# Side-chain swaps in a minibinder against a RelE/ParE family toxin

The target is a type II toxin-antitoxin system RelE/ParE family toxin from Alphaproteobacteria.

Target sequence: MRLRWTPHARADLFRLADFLNEGEPGTGDALLHAMTPVTEQLLAHPRIGPAIGGARIRKWPIAGTPGIFLYMVRDDEILLLRLVPNRSDWQSLL

Starting binder sequence: MKETFDRALEELLDEIGKDDDKLAIAVGLYFQLSQEYENSGGSEKVIKKAIVKFEAFIKRLLAEN

Modelled complex:
């Protein structure tokens, strides 16, 4: 099992981290630091996130941060499609 | 109405196939609109608008190839 970032998910990560740091210093850095434990968790338990919309797309919150991974498991890979904020933060990133 | 919205996503995923870029875009929009519906307390007006927006987006995305 391998984990792969779409360009969109990678851009989402840094955009949300920058937004969070502008709001309260250190919170975006906390998001960046959370990437190691949450990706290890997903690799150990690829289907831990509940499905949304149907059976193919899953969501998983990044503990201690307002970030949520939107991902899918296909073939032998975890594909990170998006990293989105919780409800109130998403609108400001558009 | 939520079932109709979820079916629209599944049909779009079938149309997109393995285009990771379009998958990421579609899923991002779906989640955003789904959250607006949840934030509204399950408003039928909100989900109807979300379906219209999502279907319009599908047409534009697929037309771009």
């Amino acid at each position: 099992m391998r984990l792969r970032w779409t360009p969109h998910a990678r851009a989402d990560l840094f955009r949300l981290a920058d937004f969070l740091n502008e709001g309260e210093p250190g919170t975006g850095d906390a998001l960046l630091h959370a990437m190691t434990p949450v990706t290890e968790q997903l690799l150990a338990h690829p289907r831990i996130g509940p499905a949304i919309g149907g059976a193919r797309i899953r969501k998983w919150p990044i503990a201690g941060t307002p970030g949520i991974f939107l991902y899918m498991v296909r073939d032998d890979e975890i594909l990170l499609l998006r990293l989105v904020p919780n409800r109130s933060d998403w609108q400001s990133l558009l | 109405m939520k079932e109709t919205f979820d079916r629209a996503l599944e049909e779009l995923l079938d149309e997109i196939g393995k285009d990771d870029d379009k998958l990421a875009i579609a899923v991002g929009l779906y989640f955003q609109l789904s959250q607006e519906y949840e934030n509204s307390g399950g408003s039928e007006k909100v989900i109807k608008k979300a379906i219209v927006k999502f279907e319009a987006f599908i047409k534009r995305l697929l037309a771009e190839n």

Every structure and outcome described here is computed, and none has been measured.

1. The L13Y design is predicted to associate with the target less readily than the starting binder. Leu13, on the binder's first helix, lies against the target's Arg56 and Ile57. Tyrosine keeps Arg56 but loses Ile57, and the binder's Glu10 gives up a backbone hydrogen bond with Arg56. New packing on the target's Leu79 and Leu81 appears elsewhere, apparently without compensating. The ring probably fits this spot less well than leucine, and the starting sequence remains the working design.

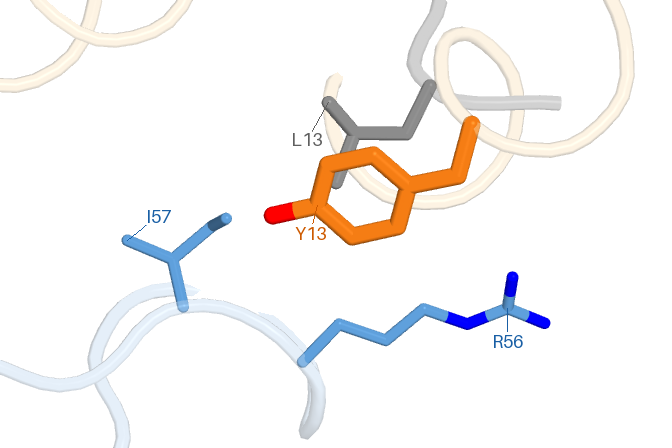
The L13Y swap beside target Arg56 and Ile57, with the old side chain in gray, the new one in orange and target residues in blue. Each close-up shows one of several predicted models, with close polar atoms joined by dashes; a bond that most other predictions lack is treated as absent in the text.

2. Introducing E36Q leaves the predicted affinity essentially unchanged. Glu36, on the binder's second helix, only grazes the target's Gln91, and glutamine makes no lasting contact with the target. The negative charge seems to contribute little here, and the swap is not carried forward.

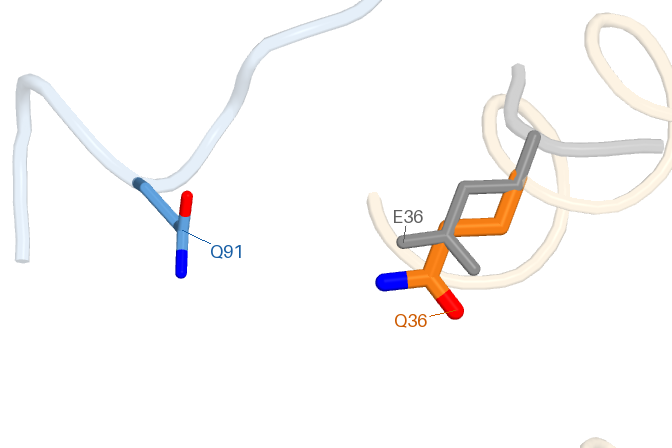
The E36Q swap near target Gln91.

3. A24V gives a large loss of predicted affinity. Ala24, on the binder's second helix, sits against the target's His8 and Leu81 and makes a backbone hydrogen bond with its Arg82. Valine also reaches the target's Thr6, but the Arg82 bond goes, and the binder's Asp21 and Ile25 both lose hold of His8. The branched side chain likely props apart surfaces that alanine allows to meet. Ala24 stays.

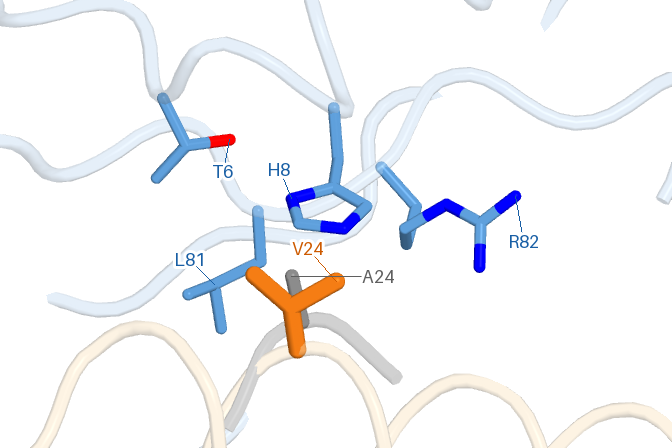
The A24V swap among target Thr6, His8, Leu81 and Arg82.

4. With D21N, the binder is expected to associate about as readily as the working design. Asp21, early in the binder's second helix, hydrogen-bonds to the target's His8. Asparagine keeps that bond and also rests against the histidine, which suggests that a small polar group is enough, charged or not. The working design keeps Asp21.

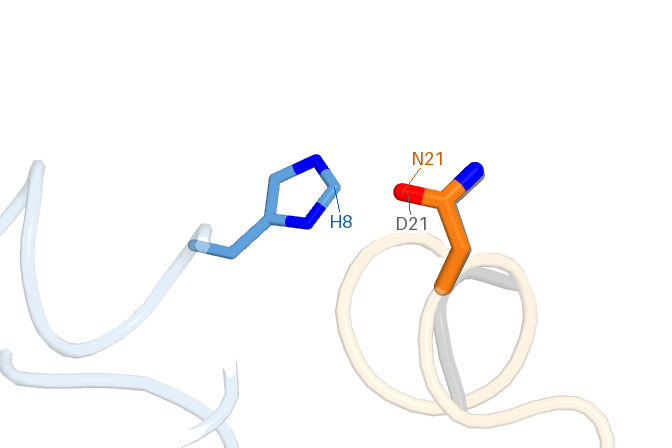
The D21N swap next to target His8.

5. Putting Q32V into the binder sharply lowers its computed affinity. Gln32, on the binder's second helix, both hydrogen-bonds to the target's Trp90 and lies against it. Valine still touches Trp90 and adds the target's Leu93, but its side chain cannot form the bond. That loss may be the cause, perhaps along with valine's weaker preference for helices. The swap is dropped.

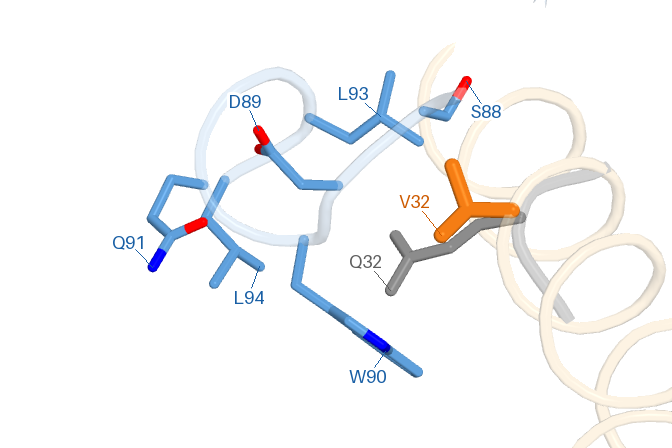
The Q32V swap with target Trp90, Leu93 and their neighbours.

6. K48E comes out level with the working design in predicted affinity. Position 48 is on the binder's third helix, where neither lysine nor glutamate has a sustained contact with the target. That separation presumably explains why even a charge reversal matters so little. Lys48 is retained.

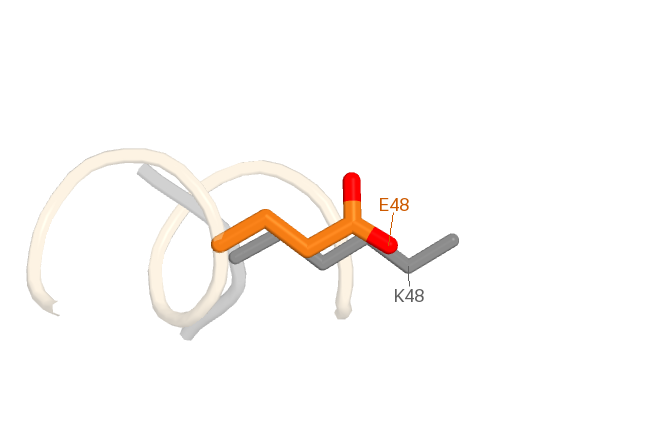
The K48E swap, with no target residue close enough to draw.

7. The E36N design is modelled to bind about as readily as the working design. Asparagine is shorter than glutamate and neutral, yet it brushes the target's Gln91 just as lightly. No substantial contact is made or broken, and the binder keeps Glu36.

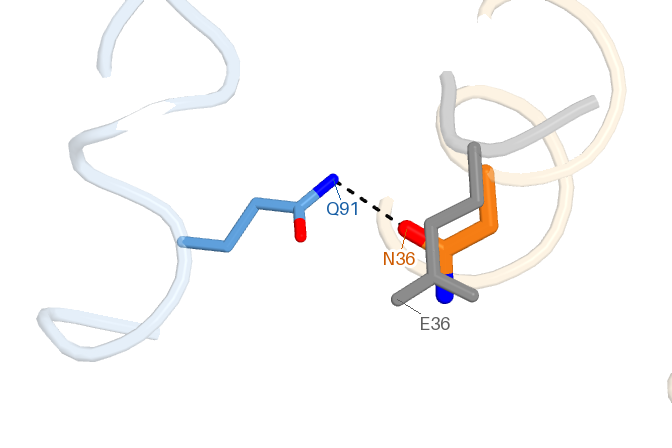
The E36N swap near target Gln91.

8. Introducing I25R raises the predicted affinity. Ile25, on the binder's second helix, leans on the target's His8, and arginine preserves that contact. Elsewhere, the binder's Lys18 gains packing against the target's Arg74. Arginine offers a long hydrocarbon stem with a charged tip, which may suit a partly exposed position better than isoleucine does. It forms no new salt bridge or hydrogen bond, though, so the contacts explain the gain only in part. This becomes the working design.

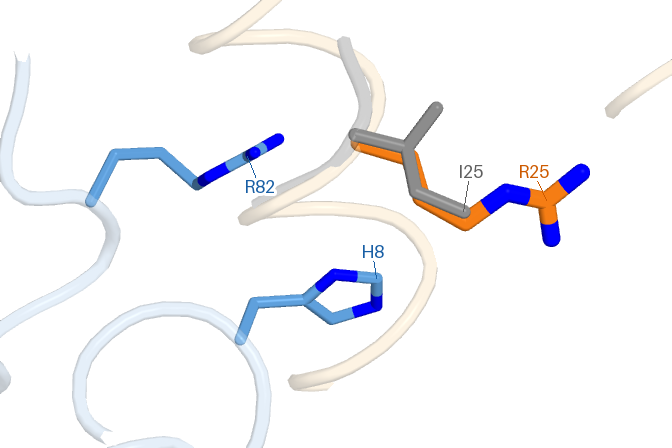
The I25R swap beside target His8 and Arg82.

9. E36D, made in the binder that now carries Arg25, brings no real change in computed affinity. Aspartate keeps the negative charge on a shorter side chain and loses the faint contact with the target's Gln91. That contact appears to be worth little, and the working design stays as it is.

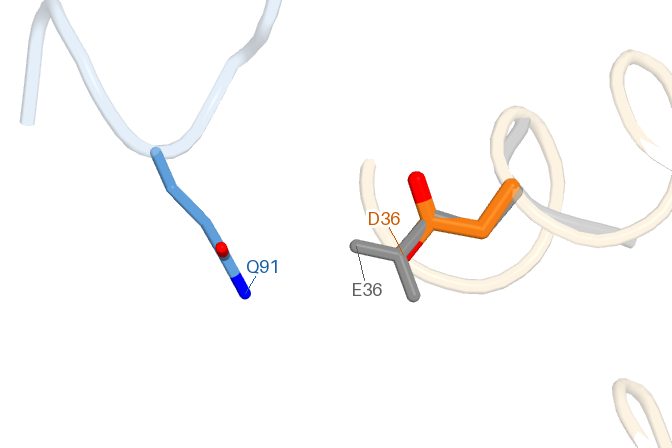
The E36D swap near target Gln91.

10. The A24N design is predicted to associate far less readily than the working design. Asparagine keeps alanine's contacts with the target's His8, Leu81 and Arg82, including the backbone bond. It even adds packing on Arg82 and a hydrogen bond to the target's Thr6, while the binder's Arg25 comes away from His8. Valine also separated binder residue 25 from His8, so crowding is a better common explanation than loss of the backbone bond. Alanine is kept.

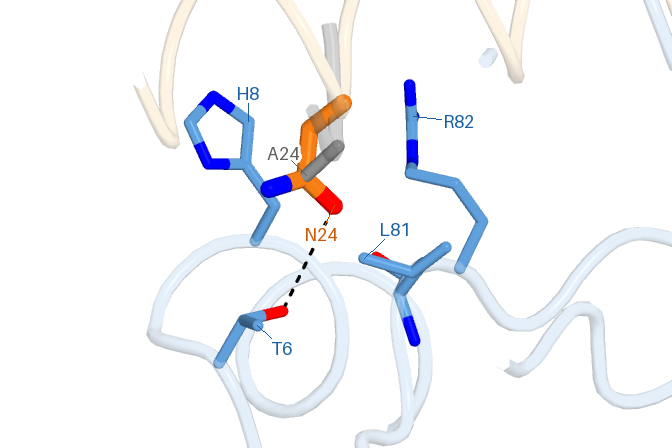
The A24N swap among target Thr6, His8, Leu81 and Arg82.

11. Making the Y30L swap greatly reduces the modelled affinity. Tyr30, on the binder's second helix, lies over the target's loop residues Ile52 and Gly53 and hydrogen-bonds to the Gly53 backbone. Leucine touches the target's Ile52 and Ile57 but cannot supply that bond. The binder's Leu9 now meets Gly53, while its Lys18 loses both packing on the target's Arg74 and a salt bridge to Asp75. The loop seems to need tyrosine's reach and polar tip, and Tyr30 stays.

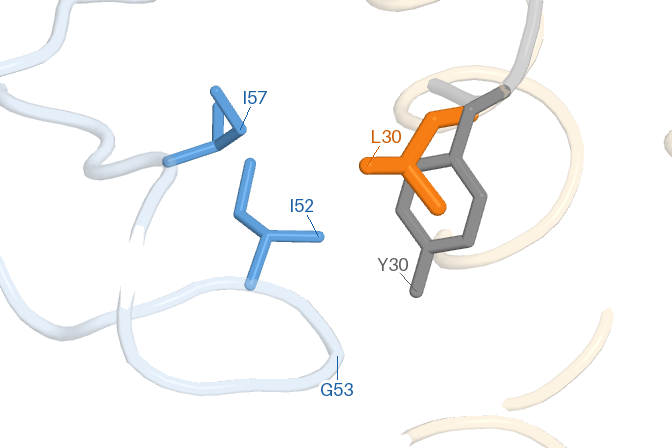
The Y30L swap with target Ile52, Gly53 and Ile57.

12. L13F produces a loss of predicted affinity. Phenylalanine touches the target's Arg56 and Ile57 as leucine does, but the binder's Glu10 loses its backbone bond with Arg56, and the binder's Val27 leaves the target's Leu81. Tyrosine cost the same Glu10 bond, which points to the bulk of the ring more than to the hydroxyl. The working design keeps Leu13.

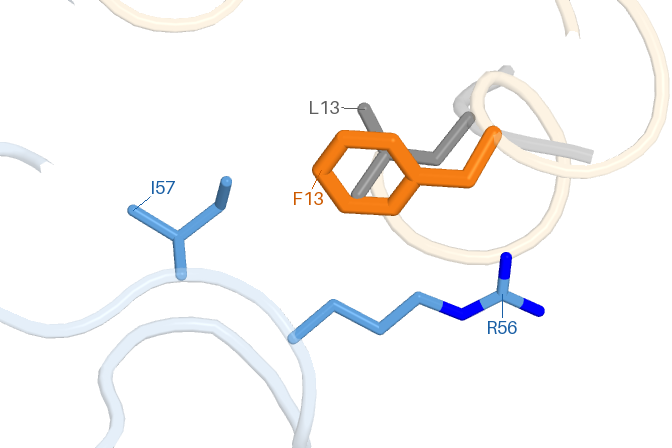
The L13F swap beside target Arg56 and Ile57.

13. With E36S, the binder is expected to engage the target about as readily as before. Serine has no stable target contact, where glutamate just reached the target's Gln91. Glutamine, asparagine, aspartate and serine all behave much like glutamate, so the position seems indifferent among these polar side chains. The swap is not adopted.

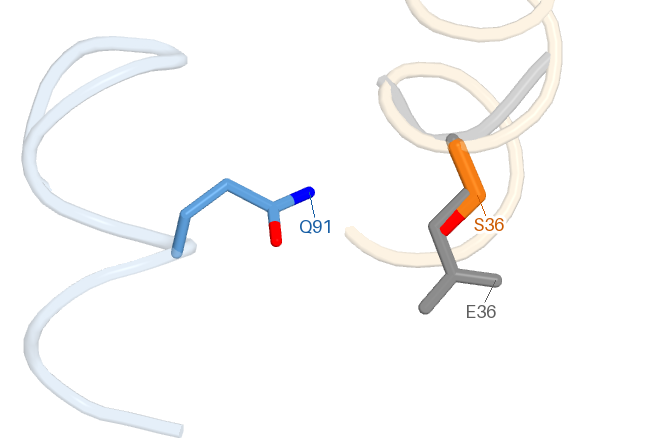
The E36S swap near target Gln91.

14. Introducing E10Y lowers the computed affinity. Glu10, on the binder's first helix, holds a target loop through packing on Gly54, a hydrogen bond to the Ala55 backbone, and both a backbone bond and a salt bridge with Arg56. Tyrosine merely skims Gly54 and Ala55. The binder's Leu13 and Asp14 also lose Arg56, and its Val27 loses the target's Leu81. The carboxylate probably helps position Arg56 for the neighbouring binder residues, and Glu10 is retained.

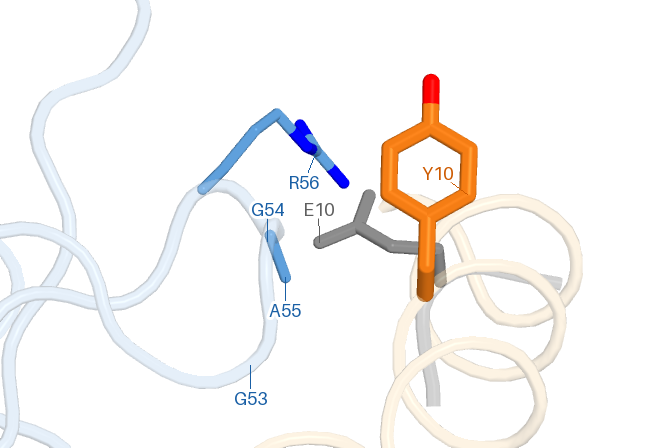
The E10Y swap along target Gly53, Gly54, Ala55 and Arg56.

15. L23P brings a steep drop in predicted affinity. Leu23, on the binder's second helix, has only glancing contact with the target's Met72, Arg74, Leu79 and Leu81. Proline settles against Leu81, and the binder's Asp19 gains a backbone bond with Arg74 as its Lys18 loses packing there. These exchanges hardly explain so large an effect. More likely proline, with its constrained backbone and no amide hydrogen, distorts the early part of the helix. Leu23 stays.

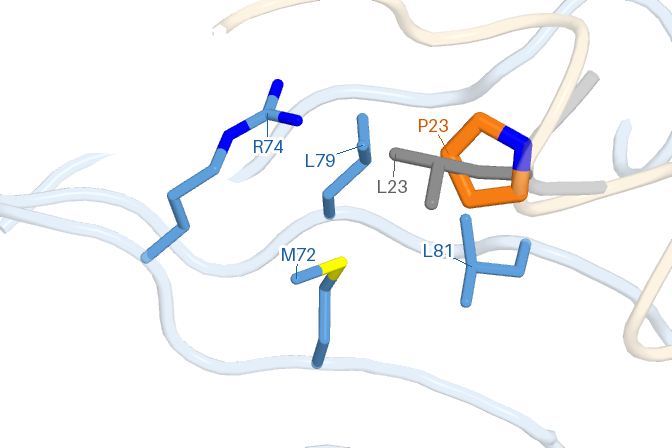
The L23P swap facing target Met72, Arg74, Leu79 and Leu81.

16. The D20Y design is modelled to associate less readily than the working design. Asp20, near the start of the binder's second helix, forms salt bridges with the target's Arg4 and Arg74. Tyrosine lies against both arginines and the target's Leu79 but carries no charge, and the binder's Glu10 also loses its bond to the target's Ala55 backbone. Packing seems a poor substitute for charge pairing at this basic patch, and the swap is set aside.

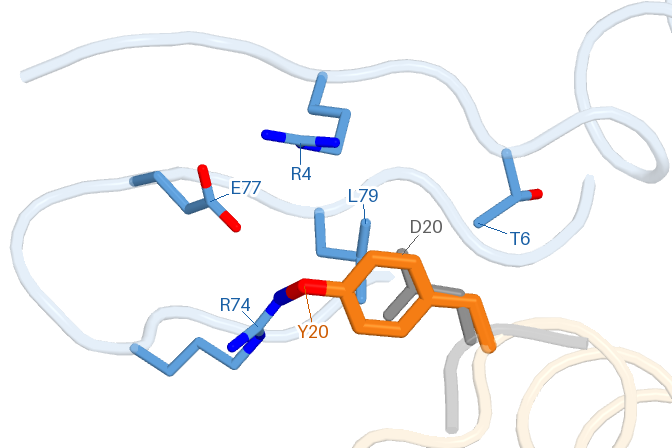
The D20Y swap with target Arg4, Arg74, Leu79 and nearby residues.

17. Putting F31Y into the binder increases its predicted affinity. Phe31, on the binder's second helix, rests on the target's strand residues Leu70 and Val84, and tyrosine keeps the same packing. No new hydrogen bond appears, so the contacts do not explain the gain. Possibly the hydroxyl suits the edge of this hydrophobic patch while the ring goes on covering it. Tyr31 joins Arg25 in the working design.

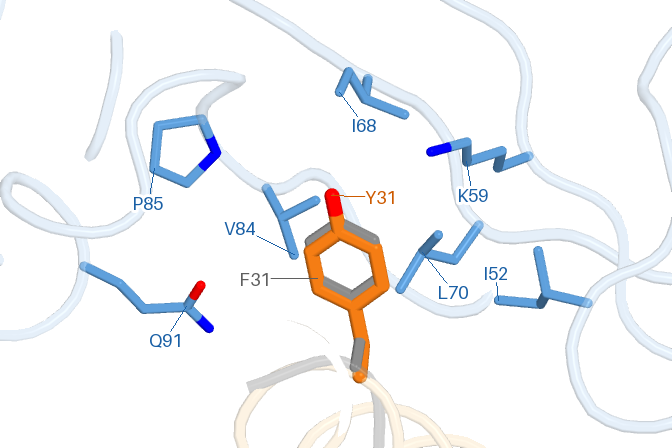
The F31Y swap with target Leu70, Val84 and surrounding residues.

18. Y30L, now made next to the binder's Tyr31, gives a large loss of computed affinity. Tyrosine's packing on the target's Ile52 and Gly53 and its bond to the Gly53 backbone disappear, and leucine finds no stable contact in their place. The binder's Glu10 loses its hydrogen bonds with the target's Ala55 and Arg56, and the binder's Lys18 comes off the target's Arg74. A tyrosine next door apparently cannot stand in for Tyr30, which is kept.

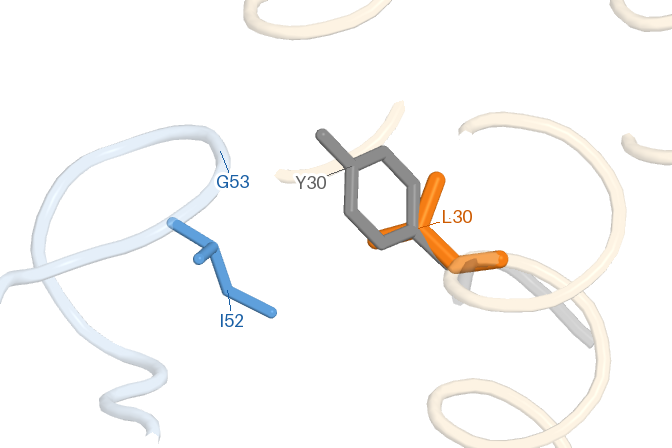
The Y30L swap beside target Ile52 and Gly53.

19. The A24Q design is expected to bind far less readily than the working design. Glutamine keeps alanine's packing on the target's His8 and Leu81, and it touches and hydrogen-bonds to Thr6, but the backbone bond with the target's Arg82 is gone. The binder's Asp21 and Arg25 lose His8, and its Val27 loses Leu81. As with valine and asparagine, the larger side chain seems to reach Thr6 at the expense of the surrounding fit. Ala24 stays.

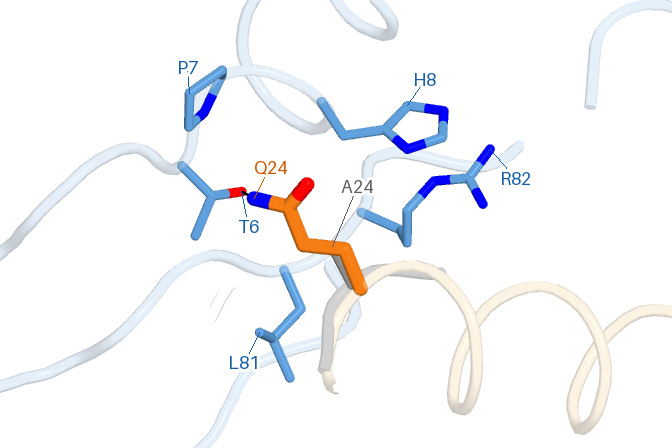
The A24Q swap among target Thr6, Pro7, His8, Leu81 and Arg82.

The best design of the series carries I25R and F31Y. It is predicted to bind far better than the starting binder, and its interface is modelled with confidence.

Final binder sequence: MKETFDRALEELLDEIGKDDDKLARAVGLYYQLSQEYENSGGSEKVIKKAIVKFEAFIKRLLAEN

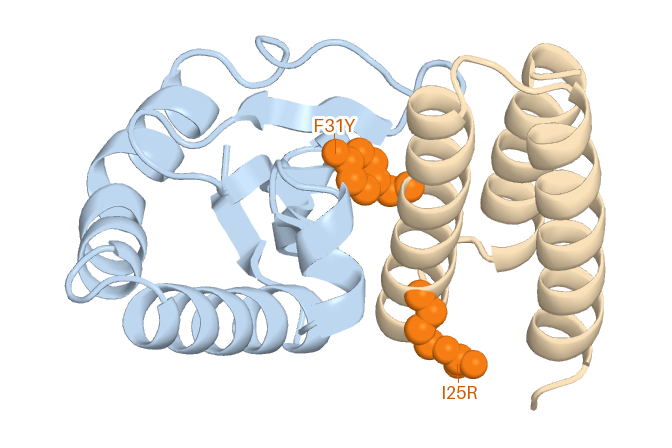
The whole final complex, with the target in pale blue, the binder in pale orange and the side chains changed by I25R and F31Y as orange spheres.

The predictions favor a binder that holds the target's loop from Ile52 to Arg56 with well-placed polar groups. On the binder, this means tyrosine at 30 to bond to the loop backbone and glutamate at 10 to pair with Arg56, alongside Asp14. Leucine is preferred to an aromatic ring at binder position 13, and aspartate at 20 suits the target's Arg4 and Arg74.

Against the target's strands, the predictions favor a close fit of the binder's second helix. Binder position 24 should stay as small as alanine, since every larger residue tried fares much worse, whether polar or hydrophobic. The binder's Val27 covers the target's Ile57, Leu70 and Leu81, although no swap tests it. Tyrosine is preferred to phenylalanine at 31, over the target's Leu70 and Val84, and arginine to isoleucine at 25, beside the target's His8. Either aspartate or asparagine at 21 can bond to that histidine. Glutamine is strongly preferred to valine at 32, though its contact with the target's Trp90 is not among the firm ones in the final model, where the binder's Asn39 bonds to the target's nearby Ser88.

The swaps tried at binder positions 36 and 48 make little difference to predicted binding. What the predictions disfavor is extra bulk at 13 or 24, proline at 23, and trading the salt bridges or hydrogen bonds at 10, 20, 30 and 32 for packing alone.